Side-chain preferences of a minibinder against a putative pre-16S rRNA nuclease

A phenylalanine, set beside a proline on a strand, marks the binding site on the putative pre-16S rRNA nuclease of Candidatus Doudnabacteria. The surrounding helices and loops supply both aliphatic and charged side chains. All structures and outcomes described here are computed predictions, not measurements.

Target sequence: MRILALDWGSKRVGAAISDEEGKIAFPMEHAIETKNATEEIKKIIIEHNVGRVLVGLPRSTEGSEGHSAGLLRKFASSLAQQTGIEITFLDERFTTVEATKLLRTQGLSEKKQRPIKDNLAAQIMLQRFLDTNSPV

Starting minibinder, 67 residues: QSLLEIVREVFKKNGEKLSPKSEIFLLFVVLRMLKEKKPGESYTEAAERVYKEAAKERDKLRKEEQQ

Computed backbone of the complex, before any changes:
């Protein structure tokens, strides 16, 4: 069963998808604009027969939710109601920072990183979930 | 030579075109190769192996999208 992970931003949504065995996470190939997210995510779910969706909740370093997390929970609840798919919320406080750091070690400037790192952050989040929560 | 340059050369050798899609995939290959490089394997060898494995799944996903 494929798992879809979403790294929600105000302008863009980072997305990653697992293989059919739920073992390896892959970044989606294109950016998703938040204004188009509902239609694009539903299309991905249908096209790839996604069985579970993970949604990253940005939190402070103290674990409390930020303001935009409440808006994200409303979107995720609507998606679950419309699709019937299980939605899991994940703590992703450091995934974007981790992606940026890794790309800097390879010489990619922060300016050039911005449009593509959202999907890589989603991939990092999904891979951690798969590595930690892999069924036997 | 950076790992990004090594992976770019592997992409060029395999006929990959530069695009927003290929750049995301290229950076994924860089990150995964750092995690999965084997002892005794060169960075070029790791990049080629990881690219081939990842490209197979990417092509499968692309086929699903064409339906």

The binder meets the target mainly through its second and third helices. Each mutant carries script-chosen edits to the current lead, the best design so far, and is judged against it.

1. F28H/E57D/K60R alters binder Phe28 in helix 2, which rests against target Phe26, Pro27 and Gln123, and Glu57 and Lys60 in helix 3, which pair with target Arg2 and Glu20, respectively. With these edits, predicted binding suffers greatly, and the starting design stays. No reliable pose emerges. A more polar ring may suit the hydrophobic patch poorly, but altered salt bridges could also be responsible.

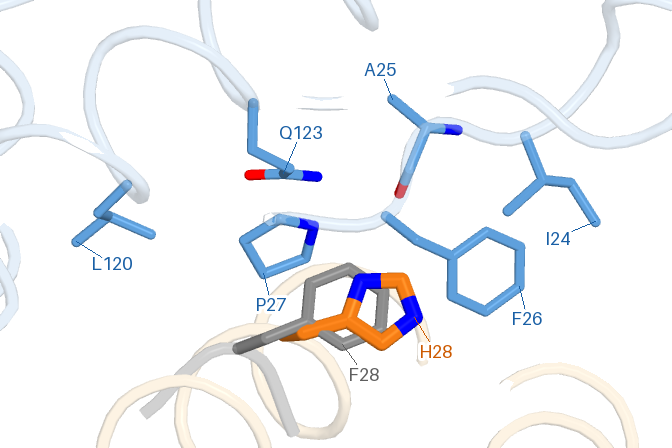
F28H beside target Phe26, Pro27 and Gln123, with the old side chain gray, the new one orange and target residues blue. Each close-up shows one of several predicted models, with close polar atoms joined by dashes; the discussion ignores those that don't recur across predictions.

2. K35M/L61A replaces binder Lys35 in helix 2, salt-bridged to target Asp131, and Leu61 in helix 3, which touches target Ile17 and His48. Engineered into the current lead, the pair is predicted to loosen binding sharply and is dropped. The binder cannot be placed with confidence, plausibly because it gives up both a charge pair and nonpolar bulk.

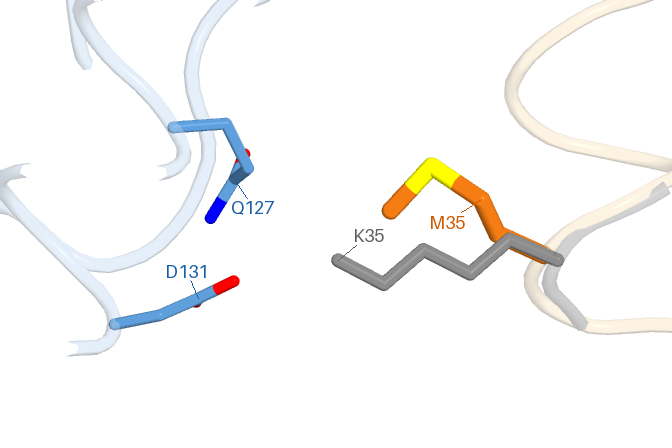
K35M, laid onto the earlier design's pose, near target Gln127 and Asp131.

3. L4Y/E65D changes binder Leu4 in helix 1, which grazes target Gln106, and Glu65 in helix 3, which lies against target Glu47 and hydrogen-bonds to target His48. Modelled target engagement is reduced relative to the current lead, which stands. Tyr4 remains peripheral, while Asp65 keeps the hydrogen bond but loses the packing. The shorter acid may retain the repulsion from Glu47 with less to offset it.

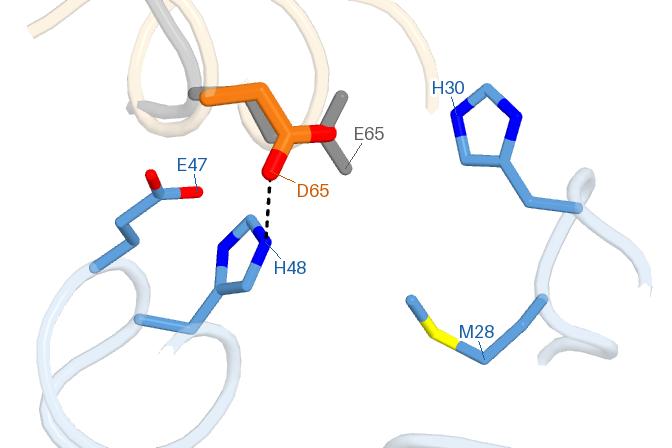
E65D with target Met28, His30, Glu47 and His48.

4. L3A/F28Y/E57D edits binder Leu3, in helix 1 at the fringe of target Gln106, along with Phe28 on the target's Phe26–Pro27 patch and Glu57 opposite target Arg2. Here computed binding suffers severely, and the edits are discarded. No dependable complex results. The added hydroxyl may be hard to bury, although E57D, shared with the first mutant, is equally suspect.

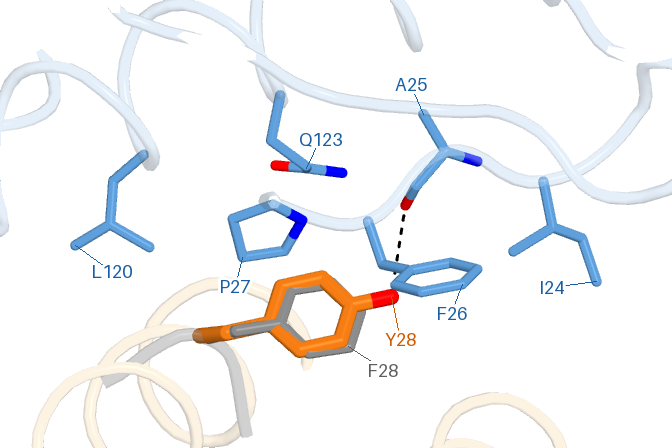
F28Y among target Phe26, Pro27, Leu120 and Gln123.

5. L34I/R58E/E64R changes binder Leu34, which brushes target Gln106 from helix 2, and reverses two helix 3 charges: Arg58, against target Glu29, and Glu64, bonded to target Arg2 and His48. Built into the current lead, these edits greatly weaken predicted binding and are not kept. The pose is uncertain, but repulsion is a reasonable inference, since each reversal would bring like charges together.

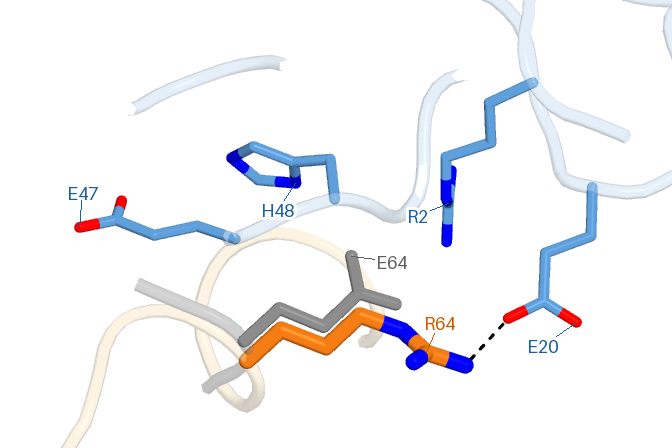
E64R with target Arg2, Glu20, Glu47 and His48.

6. I24E/F28Y/V30R falls within binder helix 2, where Ile24 contacts target Pro27, Glu29 and Ile116, Phe28 covers target Phe26, and Val30 meets target Gln106. Expected engagement falls far below that of the current lead, which is retained. No convincing pose is found, perhaps because polar and charged groups are costly to strip of water on this largely nonpolar face.

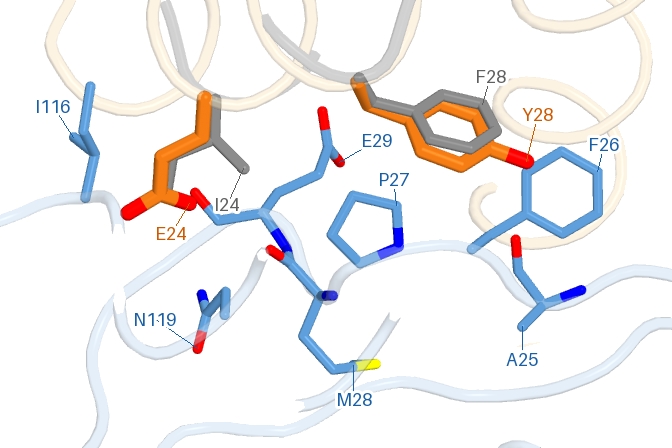
F28Y and I24E, laid onto the earlier design's pose, near target Phe26, Pro27, Glu29 and Ile116.

7. F28M/E65F removes the binder's Phe28 ring from target Phe26 and Pro27 and puts a ring in place of Glu65, beside target Glu47 and His48. For this pair, predicted binding suffers heavily, and neither edit is adopted. Without a trustworthy pose, contacts cannot show whether the flexible methionine or the bulky phenylalanine matters more.

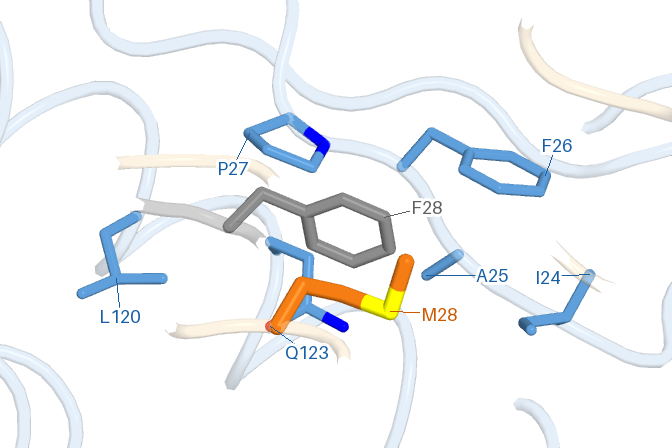
F28M beside target Phe26, Pro27 and Gln123.

8. L31I/E64L alters binder Leu31, which sits against target Leu102 and Leu120 from helix 2, and Glu64, the partner of target Arg2 and His48. Introduced into the current lead, the edits loosen modelled binding greatly and are set aside. Ile31 keeps both leucine contacts, whereas Leu64 merely leans on His48, without the salt bridge or hydrogen bond. Binder Lys60 also loses its bridge to target Glu20, so the polar losses are the likelier cause.

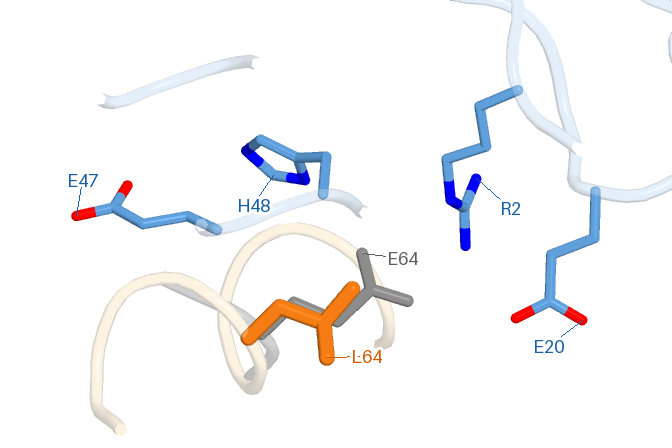
E64L near target Arg2, Glu20 and His48.

9. E23P/A54L replaces binder Glu23 in helix 2, against target Ile116, and Ala54 in helix 3, just within reach of target Phe26. Predicted engagement is much reduced, leaving the current lead in place. The mutant has no well-defined pose. Proline may disturb the local backbone, or leucine may shift the fit around Phe26.

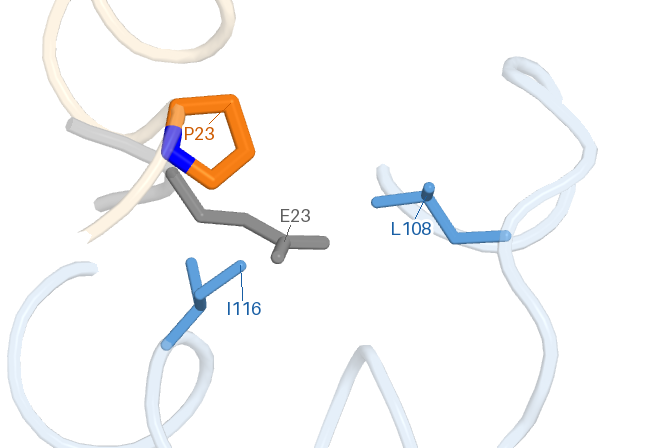
E23P with target Leu108 and Ile116.

10. I24L/F28I changes binder Ile24, on target Pro27, Glu29 and Ile116, and binder Phe28, on target Phe26, Pro27 and Gln123. With this combination, predicted binding improves, and the mutant becomes the current lead. Leu24 trades Glu29 for target Leu120, while Ile28 keeps Pro27 and Gln123 and leaves Phe26 to binder Phe25. Binder Arg32 gains a hydrogen bond to the backbone of target Lys23, and binder Leu27 leaves target Leu108 and Ile116 to take over target Gln106 from Val30. Together, the aliphatic replacements seem to seat helix 2 better.

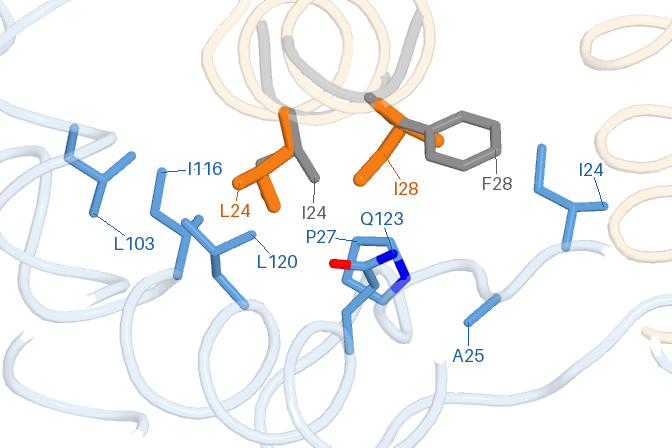
I24L and F28I, with the old binder laid onto the new pose, near target Pro27, Ile116, Leu120 and Gln123.

11. K21A/R58H replaces binder Lys21 in helix 2, against target Glu29, and Arg58, now against target Phe26. Engineered into the current lead, the pair is expected to loosen binding drastically and is rejected. No reliable pose remains. Histidine may lack the reach to cover Phe26 as arginine does, though the edits are not separated here.

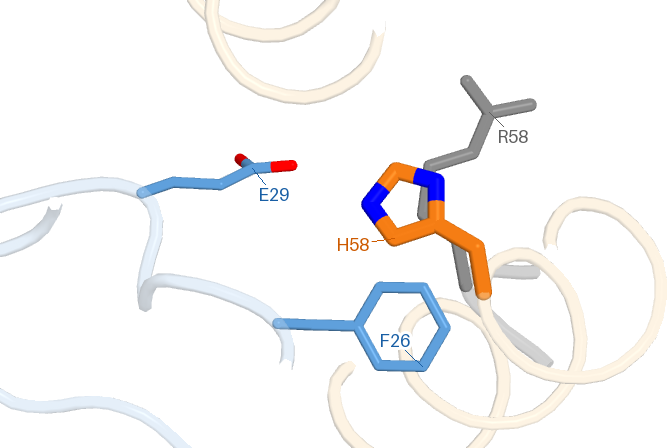
R58H beside target Phe26 and Glu29.

12. R8Y/K35F places aromatic rings at binder Arg8, which skims target Gln106 from helix 1, and Lys35, the partner of target Asp131. Computed engagement is far lower than for the current lead, which carries on. Although the placement is unresolved, this mutant, like the second, removes the charge facing Asp131, suggesting that the salt bridge matters.

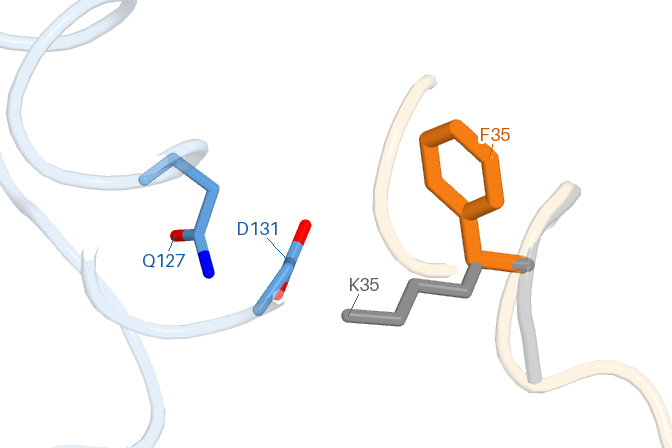
K35F, laid onto the earlier design's pose, beside target Gln127 and Asp131.

13. R8K/E64Q makes conservative changes at binder Arg8, marginal to target Gln106, and Glu64, bonded to target Arg2 and His48. In this case, predicted binding suffers greatly, and the current lead holds. Lys8 makes no lasting target contact, while Gln64 hydrogen-bonds to both Arg2 and His48. A neutral amide apparently cannot replace the salt bridge, although an indirect effect of R8K remains possible.

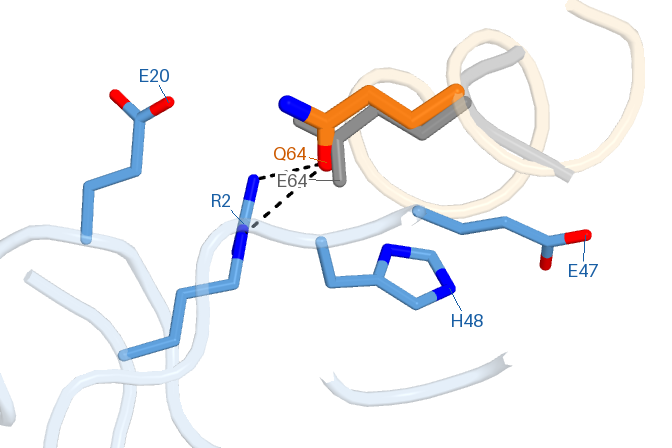
E64Q among target Arg2, Glu20, Glu47 and His48.

14. L34Q/K63R/E65A edits binder Leu34 in helix 2 and Lys63 in helix 3, neither in steady contact with the target, and Glu65, hydrogen-bonded to target His48. Built into the current lead, the edits tighten predicted binding, and all are carried forward. Gln34 and Arg63 stay off the interface, Ala65 only grazes target Glu47 and His48, and binder Lys60 regains its bridge to target Glu20. Removing an acid near Glu47 may outweigh the lost hydrogen bond, but no single edit can be credited.

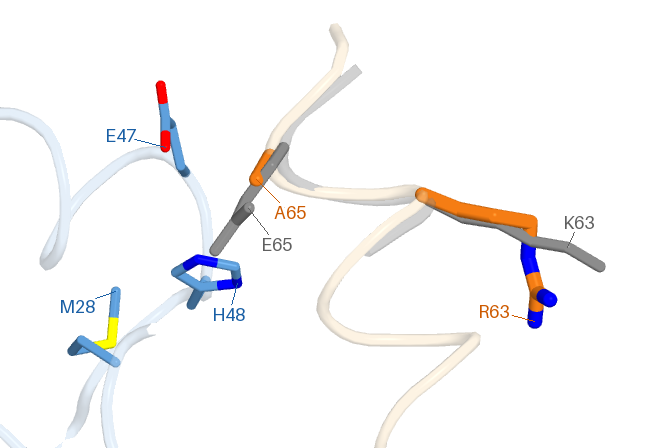
E65A and K63R with target Met28, Glu47 and His48.

15. K21A/L61I shortens binder Lys21, against target Glu29, and reshapes Leu61, which touches target Arg2, Ile17, Phe26 and His48. Modelled engagement is improved, making this mutant the current lead. Ala21 still meets Glu29, Ile61 narrows its contacts to Ile17 and Phe26, and binder Glu64 gains packing against His48, perhaps reflecting a better fit of helix 3. The tolerance of K21A here points to R58H in the eleventh mutant, though the backgrounds differ.

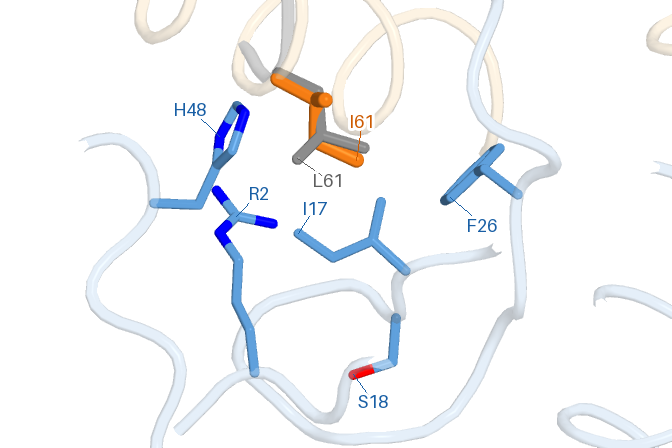
L61I among target Arg2, Ile17, Phe26 and His48.

16. L27Y/A54F enlarges binder Leu27 in helix 2, on target Leu102, Gln106 and Leu108, and Ala54, now resting on target Phe26. With these edits, predicted binding suffers, and neither is kept. Tyr27 loses Leu108, while Phe54 keeps Phe26 and, with binder Glu53, reaches target Ile24. Binder Arg32 leaves that isoleucine for a salt bridge with target Asp131. The larger rings may disturb the existing fit despite the new contacts.

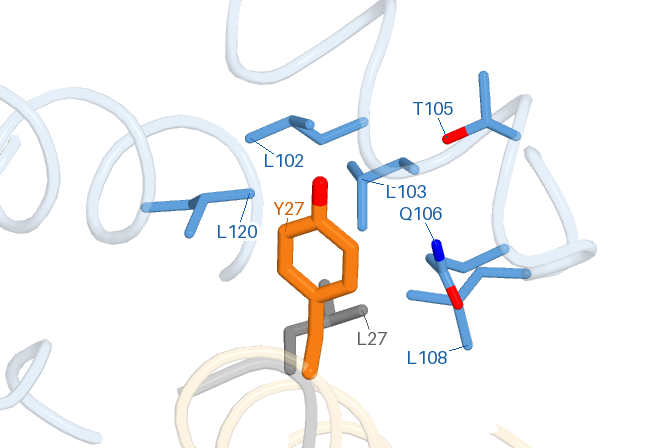
L27Y beside target Leu102, Gln106 and Leu108.

The best design overall is the fifteenth mutant, which carries K21A/I24L/F28I/L34Q/L61I/K63R/E65A and is predicted, in a confident pose, to bind far better than the start.

Final sequence: QSLLEIVREVFKKNGEKLSPASELFLLIVVLRMQKEKKPGESYTEAAERVYKEAAKERDKIRREAQQ

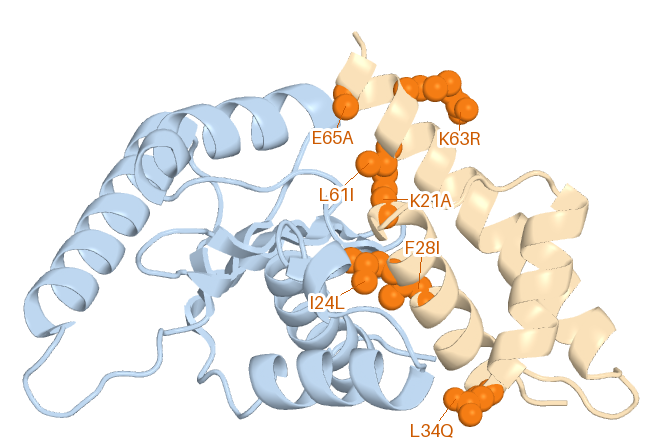
The final complex, with the target pale blue, the binder pale orange and side chains that differ from the start as orange spheres.

The predictions favor a largely aliphatic face on binder helix 2: Leu24 against target Pro27, Ile116 and Leu120, Leu27 against target Leu102, Gln106 and Leu108, and Ile28 against target Pro27 and Gln123. Target Phe26 is surrounded by binder Phe25, Ala54, Glu57, Arg58 and Ile61. Around this core they favor complementary charges, above all binder Glu64 facing target Arg2 and His48, and binder Lys35 facing target Asp131. Binder Arg62 also pairs with target Glu29, binder Arg32 bonds to the target backbone, and alanine suffices at binder positions 21 and 65.

Because every mutant combines edits, the cautions are inferences. The predictions disfavor neutralizing or reversing binder Glu64, making Lys35 hydrophobic, replacing Arg58 with glutamate or histidine, enlarging Ala54, and bringing charged or polar groups into binder positions 24, 27 and 28.